# Side-chain changes in a minibinder against a NifU domain protein

The surface this binder covers is a stretch of beta sheet rich in aromatic residues, with an exposed strand edge and a border of helices and loops bearing charged side chains. It belongs to the NIF system FeS cluster assembly NifU N-terminal domain-containing protein from the TACK group. The 66-residue binder pairs its second strand with that edge and lays its second helix across the sheet.

Target sequence: MKEKLKEETSRLMAELGYSNKAIELYVNNANLGELKKQYVFTTYLGSCGDFVELYLKIDKSGIIKNGKLYYVGCPGSAASVSAMIELIKGKPINEVKKLTEHDILNELGGLPKEKIDCAKFAILTLKKAIAEYEKMKGRSEI

Starting binder: GEKEIRARIAELKAELAALAAAMLARGELVETEPGNFELVSLKTPLYKRFRASFRESWALNQELKN

Predicted starting complex, target first:
Amino acid sequence: MKEKLKEETSRLMAELGYSNKAIELYVNNANLGELKKQYVFTTYLGSCGDFVELYLKIDKSGIIKNGKLYYVGCPGSAASVSAMIELIKGKPINEVKKLTEHDILNELGGLPKEKIDCAKFAILTLKKAIAEYEKMKGRSEI
Amino acid sequence: GEKEIRARIAELKAELAALAAAMLARGELVETEPGNFELVSLKTPLYKRFRASFRESWALNQELKN
């Protein structure tokens, strides 16, 4: 039952020190899914077994139009990658290359002390996606 | 039920860890940052197995939410 599980998850995350924004992104499945066509695809694996599939739609001008993900791992990493997607939507690749884990943490309102590295996981995932985009662009596959 | 779904998720977590360790041992995962890894290829049998287990785990977690 969805609403009861969301309430229980939100309470537990709050007790663990997660912000309201991180809880919202996680319990509402923000940005979950995949894109069907004309997307950049990447995967990334973290030390705690966090794994993400990231899909980005980037137009011919280099503007990020949409982002979606599938995820297994802790709520901190899931919320961080979702926050990263929200931060990059509508922005050109050259601007998003400058994004840092501090930007992720600011968007989230912080993370529990033991989960701070989750923001770095999101940035590393983004860097790999940008590298894949640049490879595809050099091969005229986009 | 819920107990069987949670048990399967636990099995899949162990399987994902075992497959990651196997890929690392074969050089199919490369540590590019401390504690963070990239797949060398998306076409290897171990990765395909990993992804299948990953997607099953995700789907079962969605069933628990519904």

All structures and binding outcomes here are computational predictions, not laboratory measurements. Each round makes one change to the baseline, the best binder so far.

## Round 1: R51->V

R51->V scores below the baseline and is dropped. In the binder's second helix, R51 forms a salt bridge with target E53. Valine has neither the charge nor the reach for this, which probably explains the loss, although the variant cannot be placed reliably on the target.

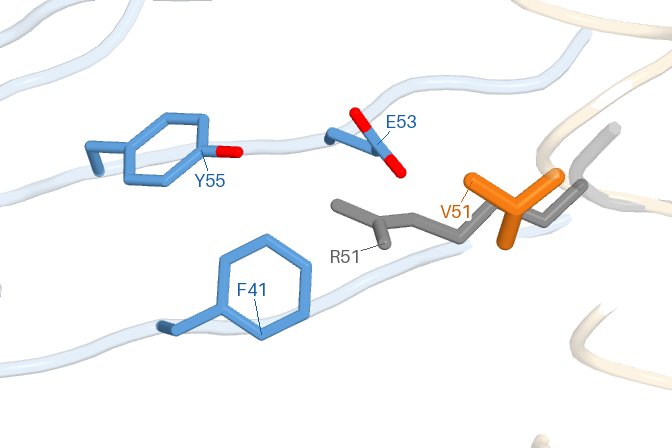
R51->V near target F41, E53 and Y55, with the old side chain gray, the new one orange and target residues blue. Throughout, dashed lines are the polar contacts of just the one model drawn; the text follows the consensus of the predictions, so the two can differ.

## Round 2: T32->V

T32->V leaves predicted affinity about the same, so threonine stays. This first-strand residue trades a hydrogen bond to target Y44 for a nonpolar contact with it, suggesting that the hydroxyl is dispensable.

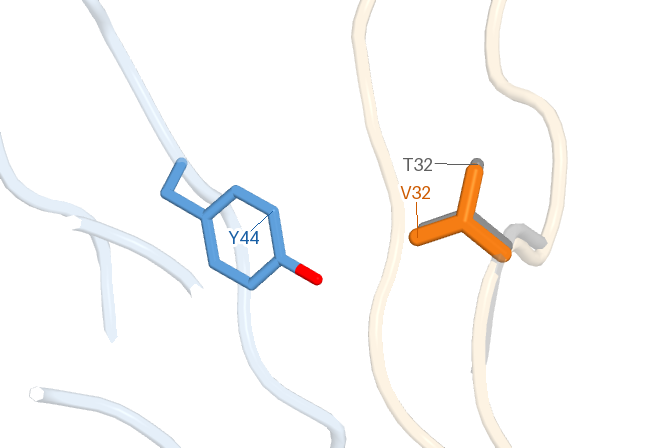
T32->V beside target Y44.

## Round 3: N66->E

N66->E is predicted to be tolerated, without an advantage, and is not kept. The binder's last residue loosens its contact with target K2. Elsewhere, binder R51 gains a hydrogen bond to target Y55 and binder W58 meets target L32, to no net benefit.

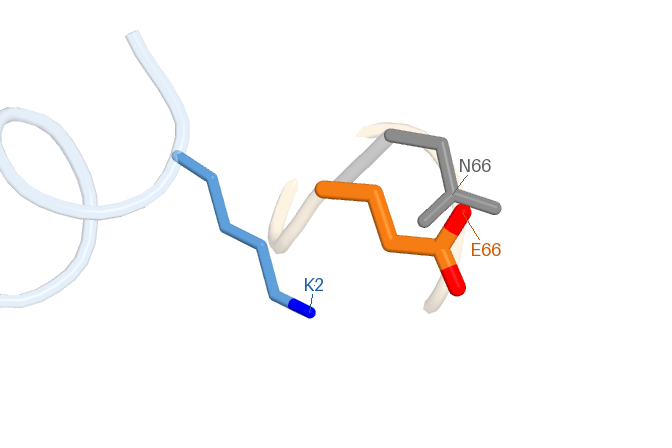
N66->E beside target K2.

## Round 4: L29->I

L29->I scores level with the baseline, which stands. Leucine in the binder's first strand rests against target L45, whereas isoleucine only grazes it. A close fit here seems to matter little.

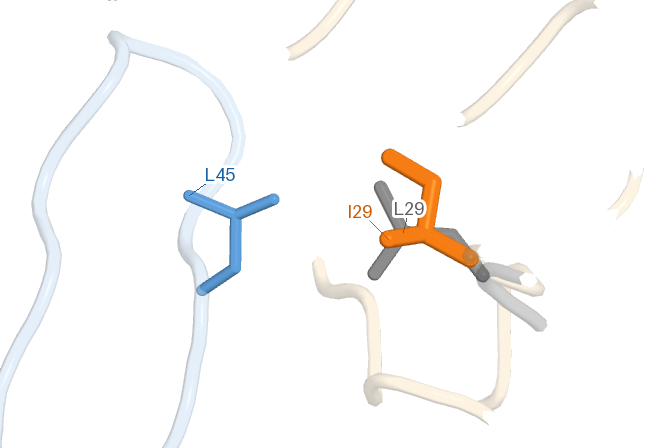
L29->I next to target L45.

## Round 5: L16->R

The calculation favors L16->R, and it enters the baseline. The position lies in the binder's first helix, where leucine and arginine alike make only glancing contact with target V72. The contacts do not explain the gain.

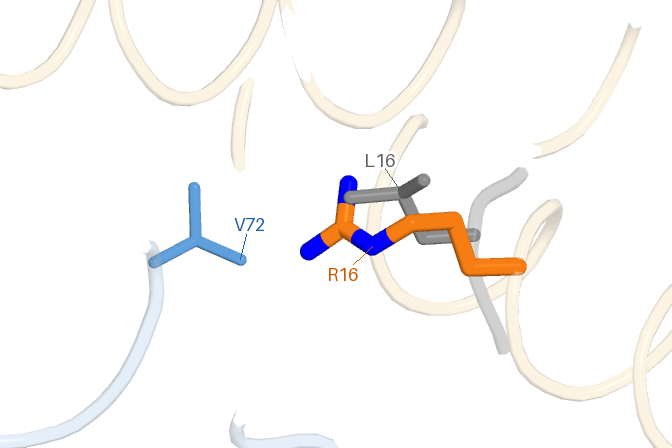
L16->R near target V72.

## Round 6: N36->D

Predicted affinity is lower with N36->D, so asparagine stays. In the binder's second strand, N36 lies against target Y44 and L124; aspartate hydrogen-bonds to Y44 but leaves L124. Binder F37 loses its backbone pairing with target L45 and gains a backbone hydrogen bond to target K128, while binder E33 and E38 part from target L124 and Y44, respectively. A charge on this largely nonpolar patch may disturb the strand pairing.

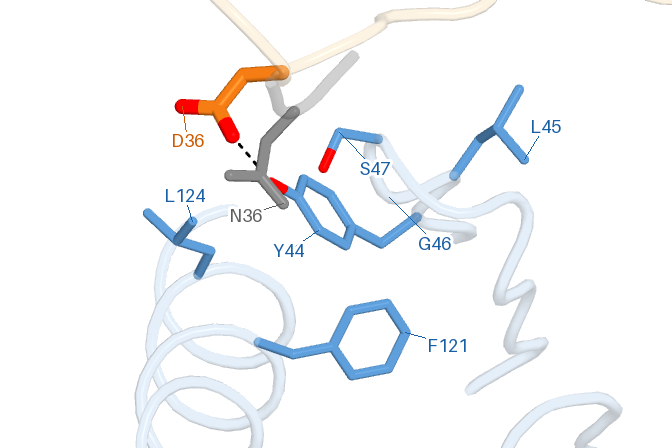
N36->D among target Y44, L45, G46, S47, F121 and L124.

## Round 7: F50->S

F50->S is predicted to be severely damaging and is discarded. The phenylalanine, in the binder's second helix, sits against target F51. The serine variant has no dependable modelled placement, but a small polar side chain would presumably leave that hydrophobic surface poorly covered.

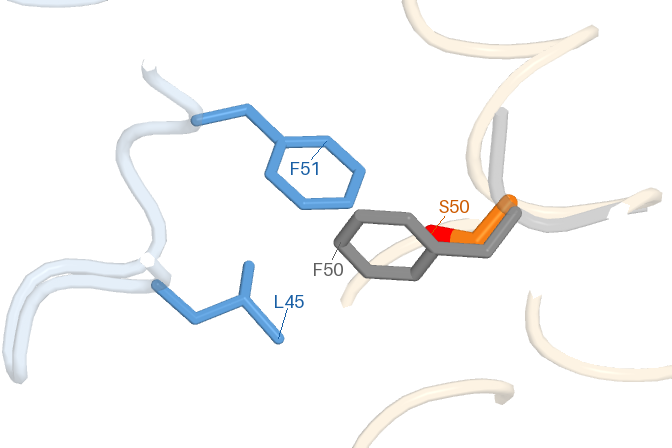
F50->S facing target L45 and F51.

## Round 8: W58->V

W58->V scores far above the baseline and is carried forward. Tryptophan in the second helix touches target L32 and Y70. Valine keeps the Y70 contact, binder Q62 takes over at L32, and binder R51 gains a hydrogen bond to target Y55. Removing the bulky indole plausibly lets the helix settle better against the sheet.

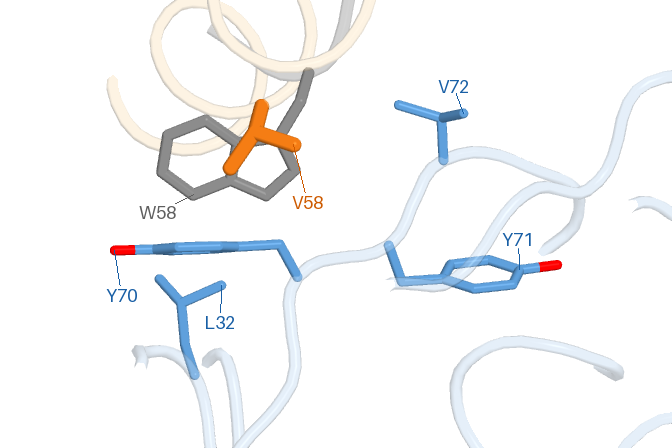
W58->V with target L32, Y70, Y71 and V72.

## Round 9: G35->N

The calculation is indifferent to G35->N, and glycine remains. Both residues, in the turn between the binder's strands, make a main-chain hydrogen bond to the backbone of target S47. Asparagine also leans on S47, apparently adding little.

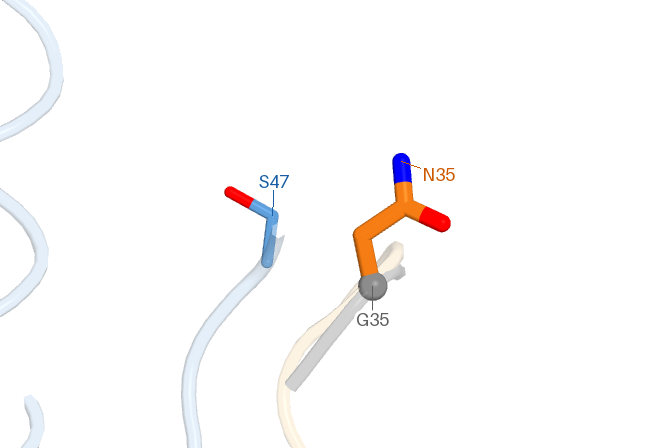
G35->N beside target S47.

## Round 10: E63->K

With E63->K, predicted affinity hardly moves, and the baseline holds. Glutamate near the end of the second helix has no consistent partner on the target, and lysine merely brushes target K2. The position seems too peripheral for a charge reversal to count.

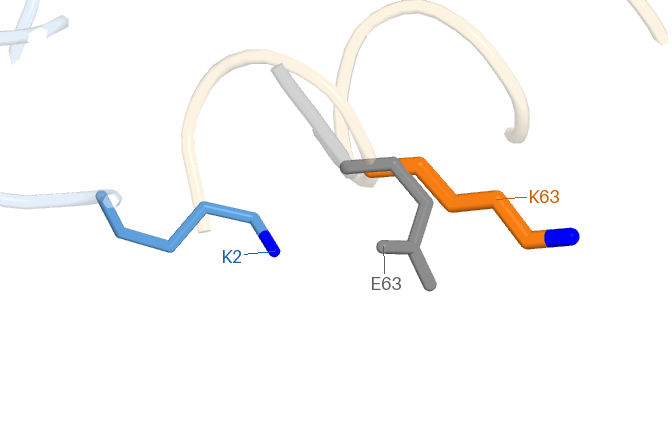
E63->K near target K2.

## Round 11: L39->F

L39->F is equivalent by the score and is not adopted. Either side chain reaches from the binder's second strand to target F51, and the variant adds a hydrogen bond between binder T32 and target Y44. Leucine appears to supply enough hydrophobic surface already.

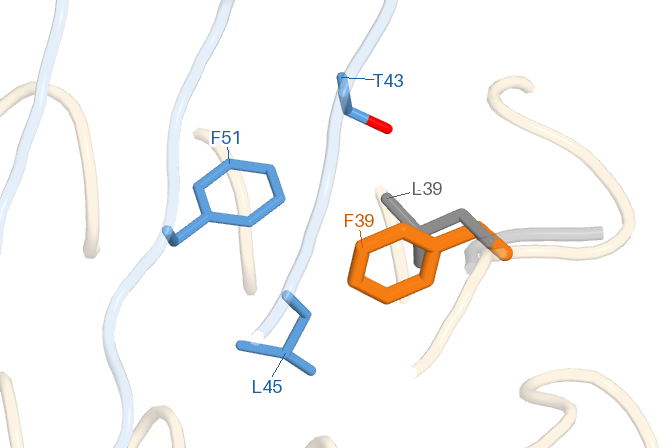
L39->F with target T43, L45 and F51.

## Round 12: N36->Y

N36->Y is predicted to be advantageous and joins the baseline. Tyrosine retains asparagine's contacts with target Y44 and L124 and extends to target G46, K120 and F121. The ring probably fills the space between the target's edge strand and neighboring helix, burying surface that neither asparagine nor the charged aspartate can cover.

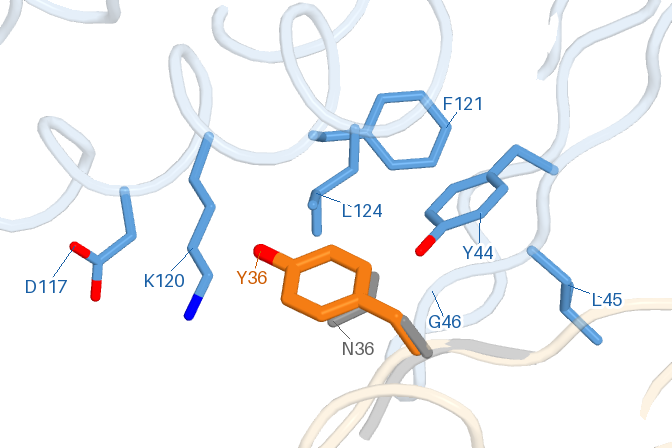
N36->Y among target Y44, L45, G46, D117, K120, F121 and L124.

## Round 13: K13->S

K13->S makes no appreciable difference to the calculation, so lysine stays. From the binder's first helix it just reaches target C48, while serine makes no lasting contact. So marginal a touch is evidently cheap to lose.

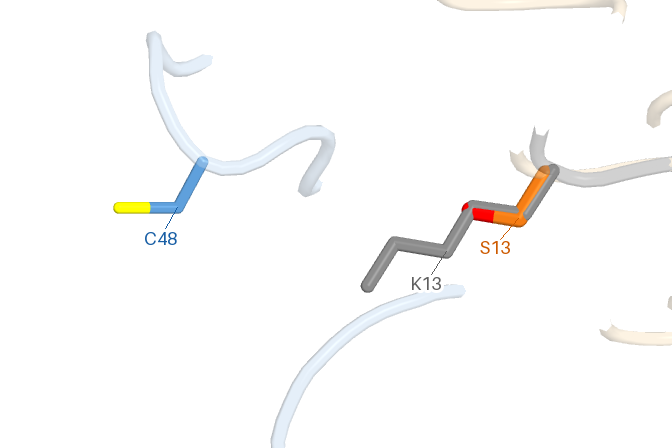
K13->S near target C48.

## Round 14: L39->K

L39->K is inferior by the score and is set aside. Lysine still lies against target F51, and the hydrogen bond from binder T32 to target Y44 appears, just as with phenylalanine. The contacts alone therefore do not explain the loss; the likely cost is a charge where both nonpolar residues sit comfortably.

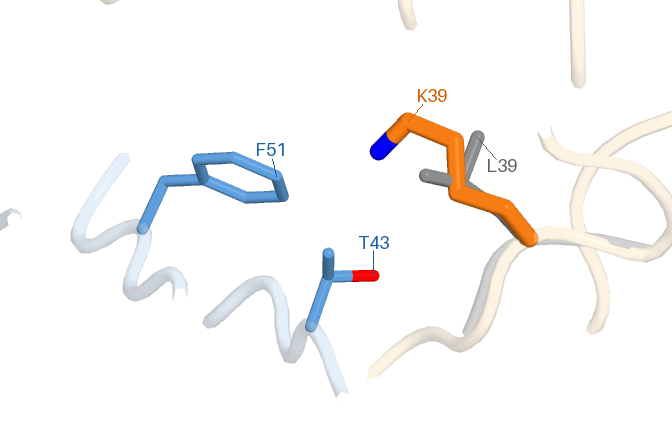
L39->K beside target T43 and F51.

## Round 15: E33->Y

E33->Y scores on a par with the baseline and is not retained. In the first strand, tyrosine keeps glutamate's contact with target L124 and adds target K120, but binder E38 loses its salt bridge to target K128. The two effects may cancel.

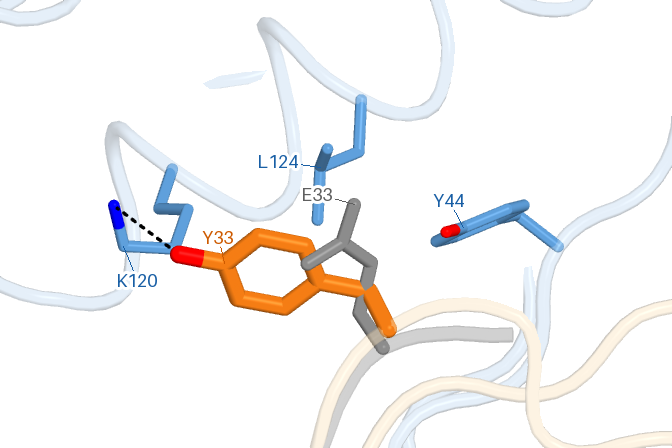
E33->Y with target Y44, K120 and L124.

## Round 16: E63->Q

E63->Q is predicted to be neutral, leaving the baseline as it is. Glutamate now skims target K2, and glutamine finds no regular partner. As with lysine, the charge at this binder position seems unimportant.

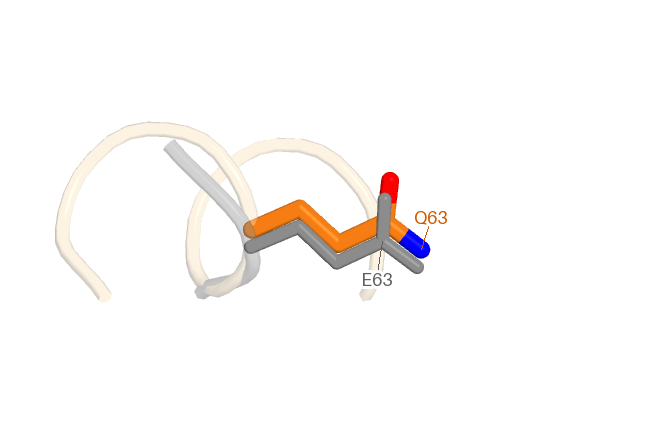
E63->Q, with no target residue near enough to be drawn.

## Round 17: K65->R

Predicted affinity is essentially unchanged by K65->R, and lysine is kept. At the end of the second helix, it rests on target Y26 and hydrogen-bonds to that residue's backbone and to target N29. Arginine also lies on Y26 and bonds to both residues, so either long, basic side chain appears to serve.

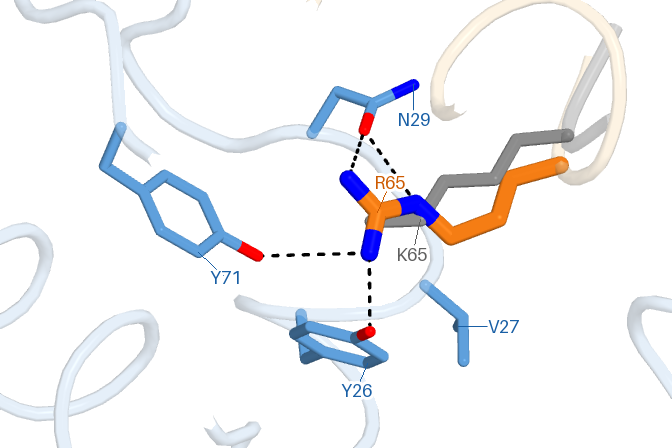
K65->R among target Y26, V27, N29 and Y71.

## Round 18: F50->Y

F50->Y is predicted to be tolerated but no better, so phenylalanine stays. Both rings sit against target F51. Set beside the serine result, this suggests that the position needs a large hydrophobic surface and can accommodate an added hydroxyl.

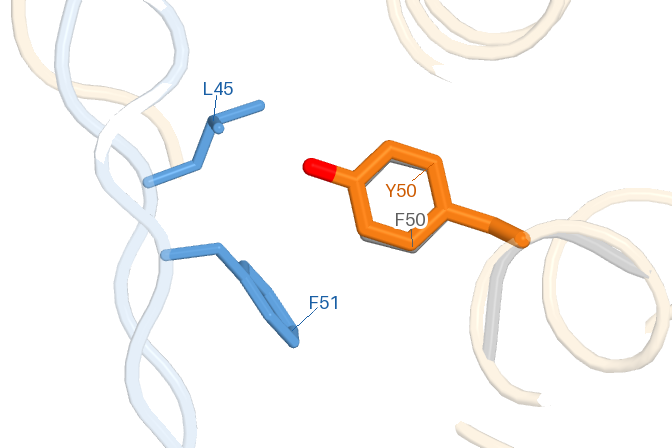
F50->Y facing target L45 and F51.

## The resulting design and the target's preferences

The best design carries L16->R + N36->Y + W58->V. It scores far above the starting binder, and its interface is predicted with confidence.

Final binder: GEKEIRARIAELKAERAALAAAMLARGELVETEPGYFELVSLKTPLYKRFRASFRESVALNQELKN

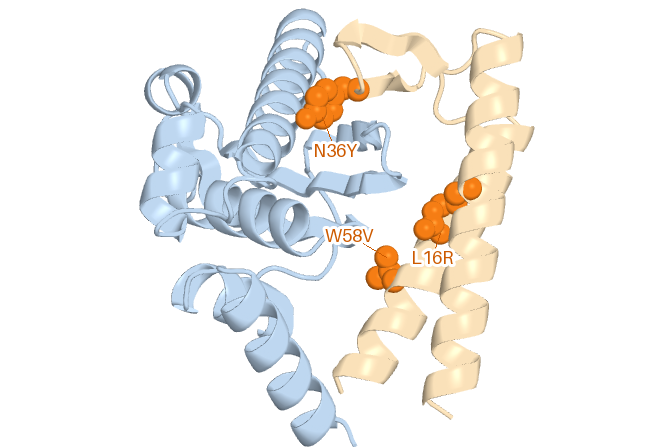
The whole final complex, with the target pale blue, the binder pale orange and the side chains changed by L16->R + N36->Y + W58->V as orange spheres.

Along the target's strand edge, the predictions favor a binder that keeps the backbones of G35 and F37 paired with target S47 and L45. Binder position 36 does best with tyrosine, spanning target Y44, F121 and L124, and aspartate there is disfavored. Nearby, binder E38 forms a salt bridge with target K128, though its contribution is untested.

On the face of the sheet, the predictions favor hydrophobic cover for target F51: phenylalanine or tyrosine at binder position 50, and leucine or phenylalanine at 39. Serine at 50 and lysine at 39 are best avoided. Arginine is preferred to valine at binder position 51, opposite target E53. Binder F54 lies across the aromatic patch and binder R55 pairs with target E34 and E53, but neither is varied here.

Over target Y70, a compact valine at binder position 58 is strongly favored over tryptophan. Arginine is favored over leucine at binder position 16, for reasons the contacts do not reveal. The changes tried in the binder's first strand, turn and C-terminal end leave predicted affinity about where it is.